The target is YopX protein domain-containing protein: MIKFRAWNKENESYLYDVQDTYDTNESCFGDFLLDNERYAVEQFTGLTDVNGKDIYEGDIVQYSDQFYEHSMGGVTDLETEYIGIVIKSNWSLGILINRISHTDAHINHYNAKEFVPFCEFDDPESDVLLKGNVHENPELLEEG

The starting binder is a nanobody, numbered sequentially along its chain: EVQLVESGGGLVQAGGSLRLSCVASGIINGLNFMAWYRQPPGNERDWVATIALGVTLYADSVKGRFTVSRDNAKNTLYLQMNSLEPEDTATYYCWDYDNPIWGQGTLVTVSS

Predicted complex (target, then binder):
Amino acid sequence: MIKFRAWNKENESYLYDVQDTYDTNESCFGDFLLDNERYAVEQFTGLTDVNGKDIYEGDIVQYSDQFYEHSMGGVTDLETEYIGIVIKSNWSLGILINRISHTDAHINHYNAKEFVPFCEFDDPESDVLLKGNVHENPELLEEG
Amino acid sequence: EVQLVESGGGLVQAGGSLRLSCVASGIINGLNFMAWYRQPPGNERDWVATIALGVTLYADSVKGRFTVSRDNAKNTLYLQMNSLEPEDTATYYCWDYDNPIWGQGTLVTVSS
């Protein structure tokens, strides 16, 4: 489903489903797109997180990347957790990795500052946890 | 067609300041997802800073000294560089995550 939300910079709040706006007091969807001083328009990714929450452009997410490591003592489950921002790059929605927040692994699949399109994940809806968004929770992007 | 033109580089003494500009043409959705990179002489391109939906992120080596800002009316991204060090000497590039193409860059030389 194609849908959008808009962060209103004056009111510091979200308006949802702004693609459906044709109210006489709020012109139309185009007005949200054109007024960049007042609005930041953010696209729904088409995905939900592990809790069924919709994931939008501008959201801050935790991605859990799980590994199996074979050793003399058997198979060990390893995990790398990333914090990142959902963005659009080259017309693809994905995660801009901000940092590794936890890792058991010696070699990680992704690095900070890397953009990873959602299509590269095996099952993103099973491994992505919505933490907040860049407007309301900017502190989530700060290291310590 | 998107084009990015960096400017504002030059020679500056250590401790000095410069402001770089990146004029973007052909961008439709504003400067929502932009970055600055730099390439020191003889080295690989390093990430400097990112602006994403108004939130700014910085590499540890520049945090507190550099500030990213934008002027959407002029389609211009800025990098304010303060307390410059010789290690900041590099060609600086802006980057648009929506249209990932490199420009020619602007050279910053910081003399000791």

Nothing here has been measured, and every structure and effect on binding is a computed prediction.

The first variant changes the binder's V to L at position 55, in CDR2, and D to M at position 98, in CDR3. The modelled interface deteriorates. One substitution enlarges an aliphatic side chain and the other trades a charge for a flexible, nonpolar group. Neither this variant nor the starting nanobody docks in a reliable way, so contacts cannot explain the result.

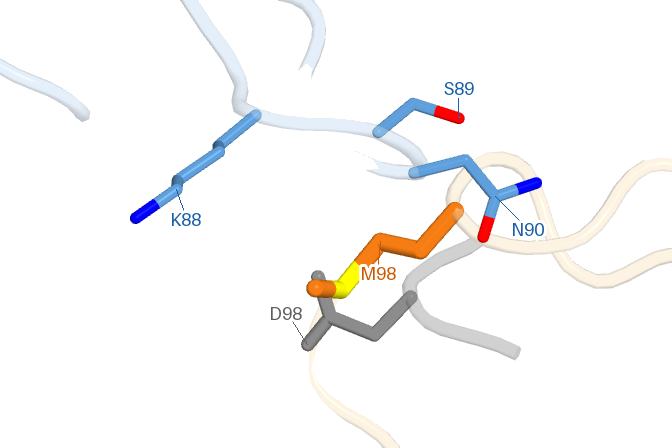
D to M at binder position 98 is shown with target K88, S89 and N90, the old side chain in gray, the new one in orange and the target residues in blue. The close-ups each come from a single predicted structure, whose polar contacts are dashed; some don't hold up in repeat predictions, and the text doesn't count them.

Again from the starting sequence, Y to T at position 97 and D to S at position 98 are predicted to impair binding. Two small hydroxyl-bearing residues replace a ring and a carboxylate in CDR3, and the binder's placement remains uncertain.

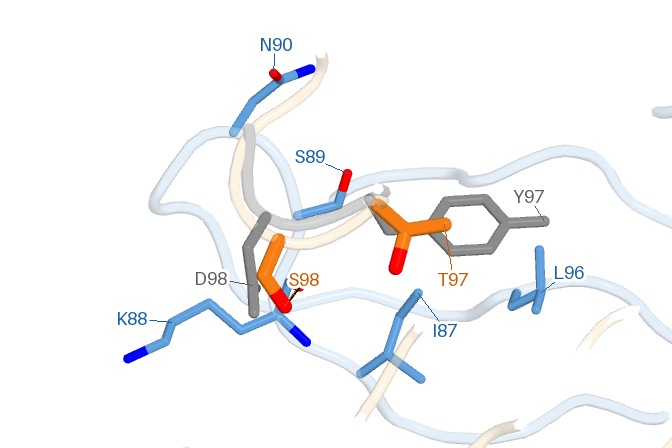
Y to T at binder position 97 and D to S at position 98 appear with target I87, K88, S89, N90 and L96.

With Y to L at position 97 and D to T at position 98, the modelled interface also deteriorates. Leucine keeps some hydrophobic bulk where the ring was, but there is no dependable pose in which to judge its fit.

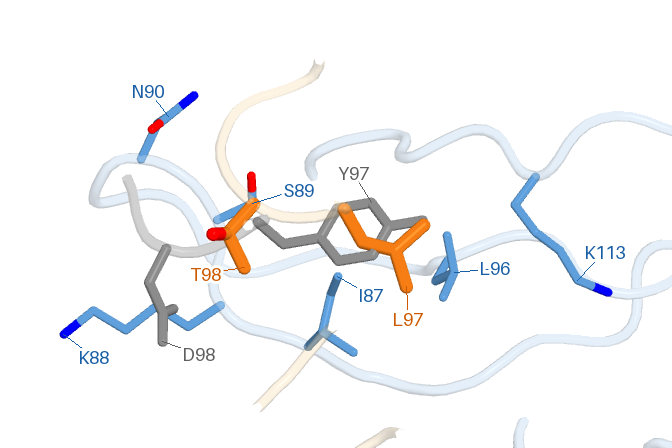
Y to L at binder position 97 and D to T at position 98 are drawn with target residues including I87, N90, L96 and K113.

Pairing Y to F at position 97 with D to L at position 98 is likewise predicted to impair binding. The ring survives this time, losing only its hydroxyl, while its neighbour turns hydrophobic. The docking is still unresolved.

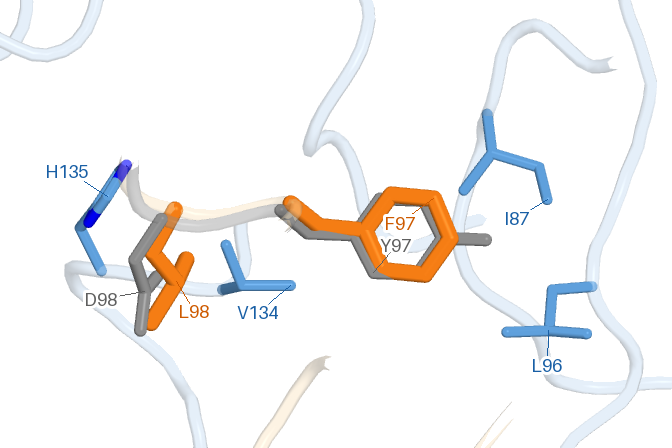
Y to F at binder position 97 and D to L at position 98 are shown with target I87, L96, V134 and H135, the old binder superposed on the new pose.

The next variant combines F to R at position 33, in CDR1, with N to Y at position 99, in CDR3, and predicted binding is essentially unchanged. One loop gains a positive charge and the other a ring, yet no clear binding mode emerges. Neither substitution is kept.

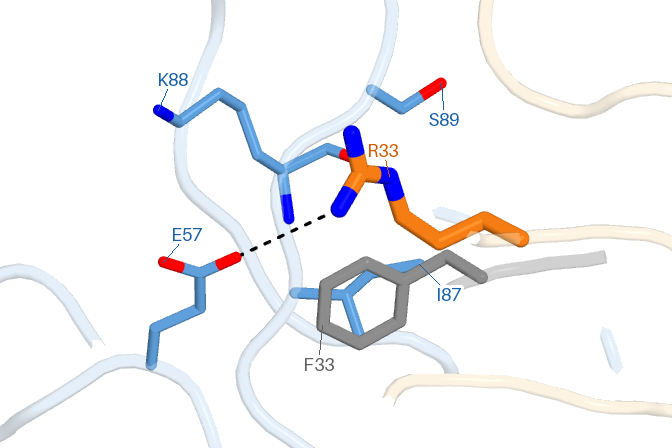
F to R at binder position 33 is shown with target E57, I87, K88 and S89.

On its own, D to L at position 98 makes the modelled interface deteriorate. Leucine is thus unfavorable here in the starting background, and may account for the earlier loss alongside F97, although the uncertain pose leaves the reason open. The starting sequence remains the working design.

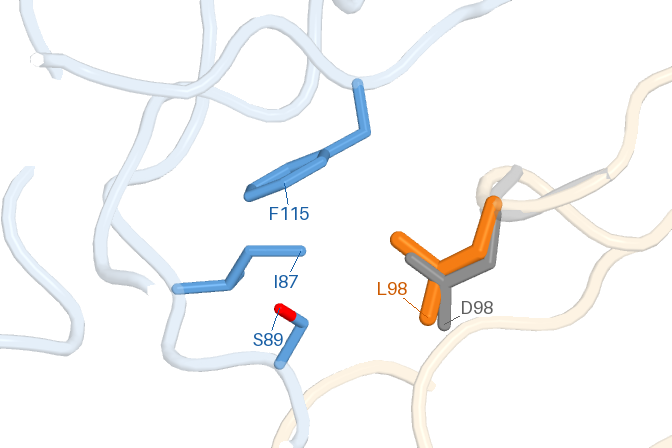
D to L at binder position 98 appears with target I87, S89 and F115, the old binder overlaid on the new pose.

Further along CDR3, P to N at position 100 leaves predicted binding about level. Exchanging a rigid residue for a more flexible, polar one does not settle the binder onto the target, and the proline stays.

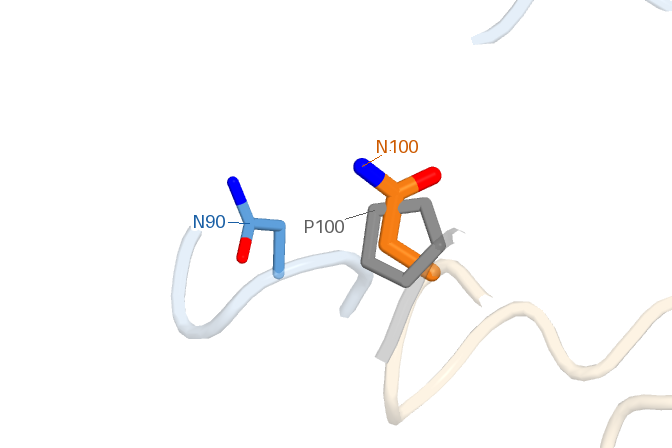
P to N at binder position 100 is drawn with target N90.

When F to Y at position 33 accompanies D to Q at position 98, the modelled interface improves, and the binder now takes up a well-defined position. Its Y33 lies against target I87 and hydrogen-bonds to target E57, a pair of roles that a phenylalanine side chain cannot fill. Binder Q98 forms a main-chain hydrogen bond with the backbone of target N90. That bond does not use the glutamine side chain, so any benefit from it is probably indirect, perhaps through removing a charge while staying polar. The two effects cannot be separated, and both substitutions enter the working design.

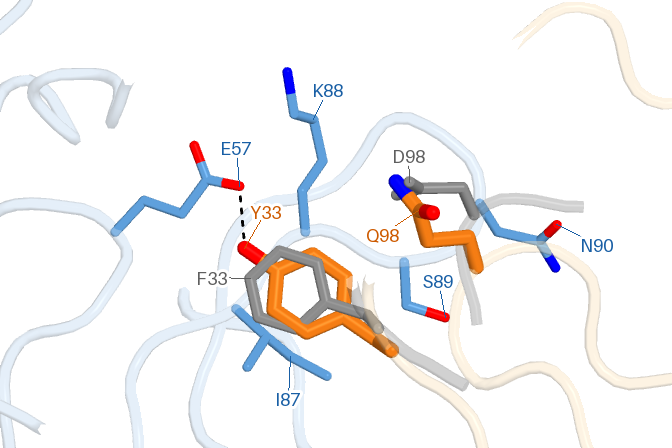
F to Y at binder position 33 and D to Q at position 98 are shown with target E57, I87, K88, S89 and N90.

In CDR2, G to S at position 54 is predicted to improve binding. The glycine has no consistent partner and the serine only grazes target V134, but the whole pose moves. Binder L53 gains contact with target H135, and binder V55 settles against the target's helical residues P138 and L141. In exchange, binder Y33 gives up its bond to target E57, and binder Y97 leaves target I87. Serine may restrict the loop to a shape that presents its hydrophobic neighbours better. It is carried forward.

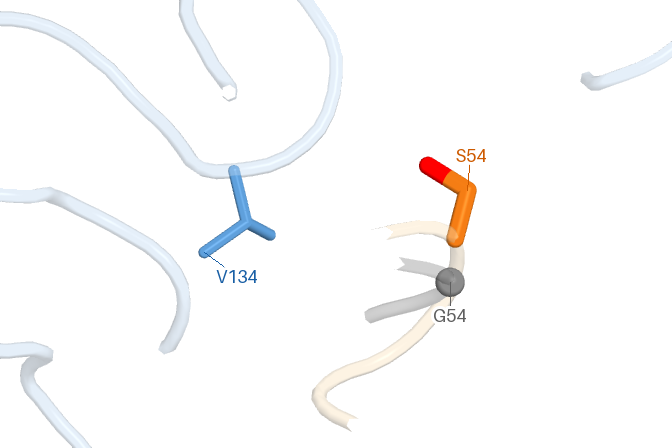
G to S at binder position 54 is shown with target V134, the old binder superposed on the new pose.

Changing I to T at position 28, in CDR1, and L to F at position 53, in CDR2, improves the modelled interface again. Binder I28 has no lasting contact, whereas T28 makes a backbone hydrogen bond to target N36. Binder F53 rests on the same target residues as the leucine, V134 and H135, and its broad, flat ring plausibly covers them more fully. Either substitution could be responsible, and the working design takes both.

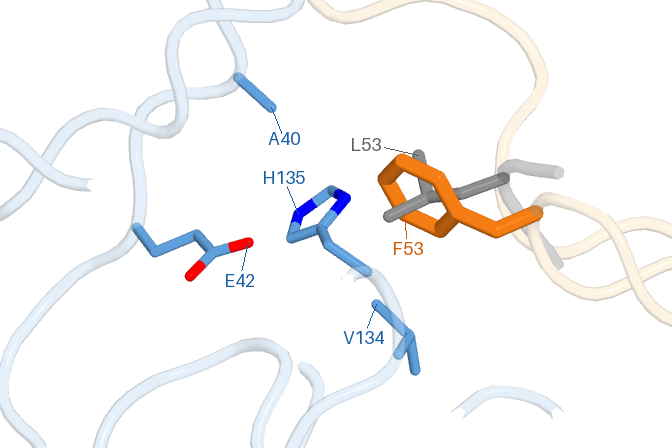
L to F at binder position 53 appears with target A40, E42, V134 and H135.

Y to Q at position 33, together with Y to I at position 97, is predicted to impair binding severely. Binder Y33 spans target I85 and I87, but glutamine reaches only I87. Binder I97 keeps the backbone hydrogen bond to target S89 while losing the tyrosine's contact with target L96. The pose shifts as well: binder F53 leaves target H135 and meets G58 and I85, binder V55 parts from target P138, and binder T28 loses target N36. The two rings may seat the binder on the target's hydrophobic strand residues, though their separate shares are unknown. Both tyrosines stay.

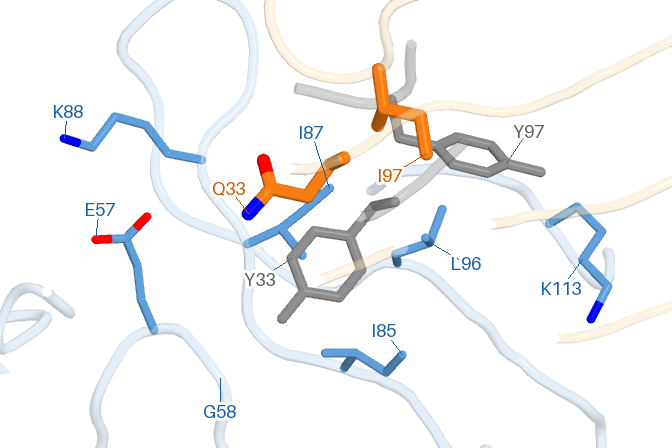
Y to Q at binder position 33 and Y to I at position 97 are drawn with target residues including E57, I85, I87 and L96.

With G to D at position 30, in CDR1, and F to L at position 53, the modelled interface deteriorates sharply. Binder D30 hydrogen-bonds to target N36, which the glycine only brushes, but the bond from binder T28 to that residue disappears. Binder L53 touches target E42 and V134 and no longer covers H135. Binder S54 gains a bond to the backbone of target V134, and binder Y33 trades target I85 for packing and a hydrogen bond at E57. The added polar contacts apparently fail to repay what is lost, and the variant is dropped.

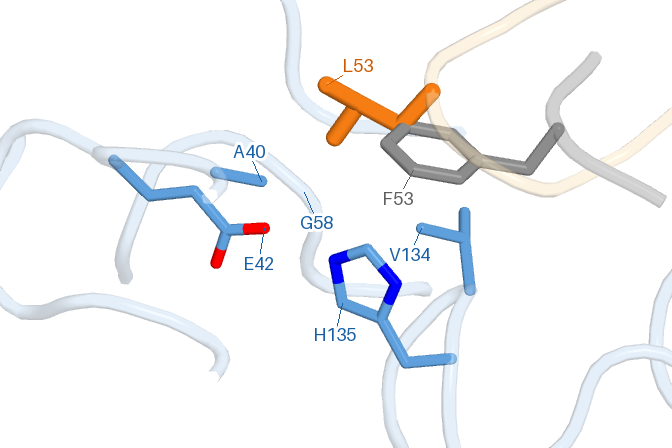
F to L at binder position 53 is shown with target A40, E42, G58, V134 and H135.

A single substitution, G to V at position 30, is predicted to impair binding. The valine finds no stable partner. Binder T28 again loses target N36 and binder Y33 loses target I85, despite new contacts from binder F53 to target E42 and from binder L57 to target L141. Since both replacements of G30 come with those same two losses, CDR1 may depend on glycine's small size or backbone freedom. The working design keeps it.

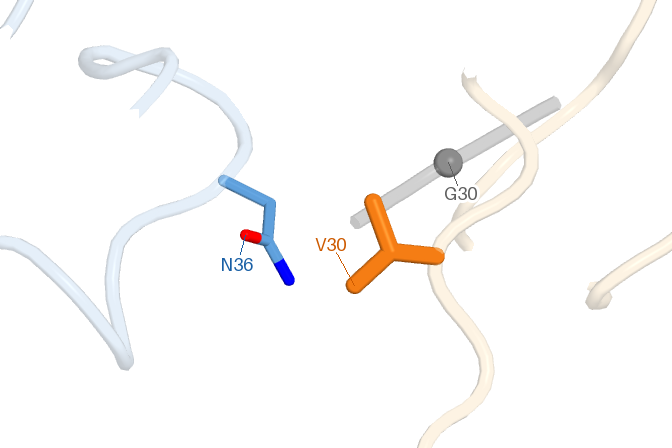
G to V at binder position 30 appears with target N36.

After N to S at position 29, in CDR1, and L to Q at position 57, in CDR2, the modelled interface improves. Binder position 29 remains peripheral, with asparagine skimming target L33 and N36 and serine only N36. Binder L57 makes only glancing contact with target N98 and L141, whereas Q57 hydrogen-bonds to target N98, K113 and the backbone of L141. An amide that both donates and accepts hydrogen bonds suits this polar cluster. Glutamine is therefore the likelier contributor, although it is not tested alone, and both substitutions are retained.

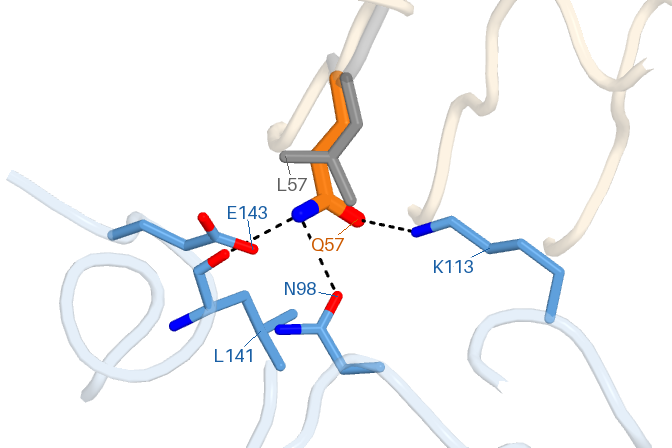
L to Q at binder position 57 is drawn with target N98, K113, L141 and E143.

F to Y at position 53 with Q to G at position 98 is predicted to impair binding. Binder Y53 still covers target V134 and H135 but loses the phenylalanine's contact with A40. Binder G98 preserves the main-chain bond to target N90. The extra hydroxyl may fit poorly beside the target's alanine, or glycine may loosen CDR3, and this pair cannot distinguish the two. The working design is unchanged.

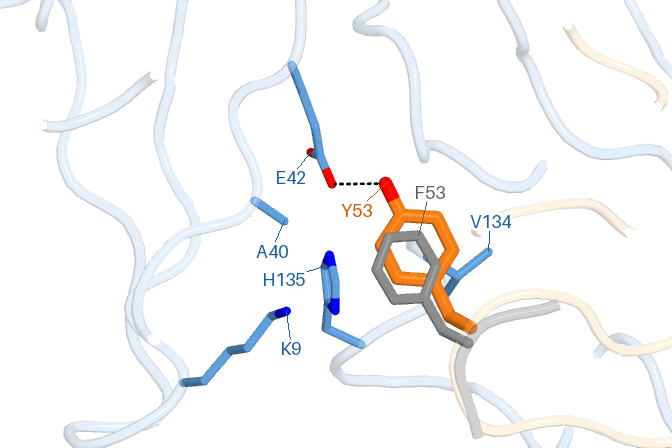
F to Y at binder position 53 is shown with target K9, A40, E42, V134 and H135.

Combining Q to L at position 57 with P to S at position 100 makes the modelled interface deteriorate greatly. Leucine cannot replace the glutamine's hydrogen bonds and sits only loosely against target I85, N98, K113 and L141. Binder S100 bonds to target S89 and N90, in place of the proline's packing against N90. Binder F53 picks up target E42, and binder Y33 once more leaves target I85 to contact and bond with E57. Because replacing P100 with asparagine is roughly neutral, suspicion falls on the loss of Q57, though that comparison involves a different residue in a poorly docked background. Neither substitution is adopted.

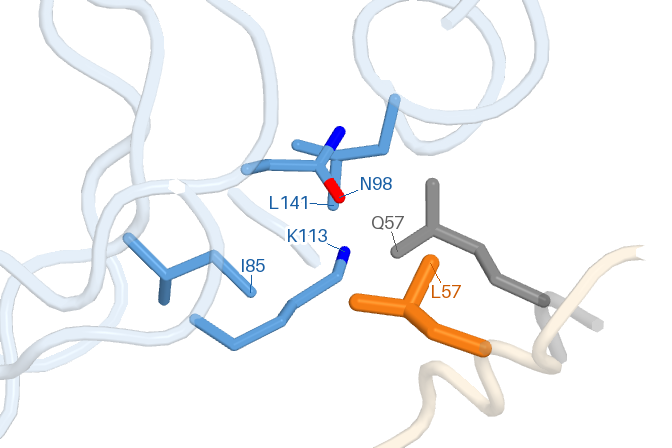
Q to L at binder position 57 appears with target I85, N98, K113 and L141.

The best design overall carries T28, S29, Y33, F53, S54, Q57 and Q98. Its interface is modelled with confidence, and it is predicted to bind far better than the starting nanobody.

Its sequence is: EVQLVESGGGLVQAGGSLRLSCVASGITSGLNYMAWYRQPPGNERDWVATIAFSVTQYADSVKGRFTVSRDNAKNTLYLQMNSLEPEDTATYYCWDYQNPIWGQGTLVTVSS

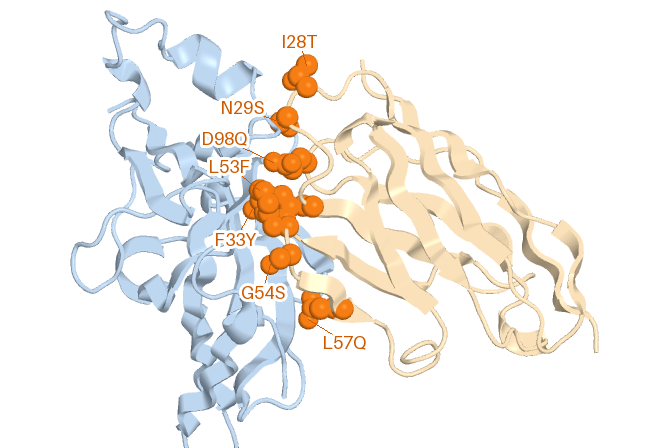
The whole final complex is shown with the target in pale blue, the binder in pale orange and the side chains that differ from the start as orange spheres.

Against this target, the predictions favor aromatic side chains over the hydrophobic patches: binder Y33 on target I85 and I87, binder Y97 on target L96, and binder F53 on target A40, V134 and H135. The binder's aliphatic V55 covers target P138 and L141, and its framework W47 lies against target K113. At binder position 57 they favor a polar amide able to engage target N98, K113 and the backbone of L141. Backbone hydrogen bonds tie binder T28, Y97 and Q98 to target N36, S89 and N90 respectively, with binder P100 also resting on N90. Glycine at binder position 30 and serine at 54 appear to matter through loop shape more than direct contact.

The predictions disfavor a larger residue at binder position 30, removing both tyrosine rings, and, at least in the starting background, leucine at 98. Variants that replace F53 or return leucine to 57 also fare worse, though each carries a second substitution. Extra hydrogen bonds are no guarantee of better predicted binding, particularly when they come at the cost of the packing between binder Y33 and target I85.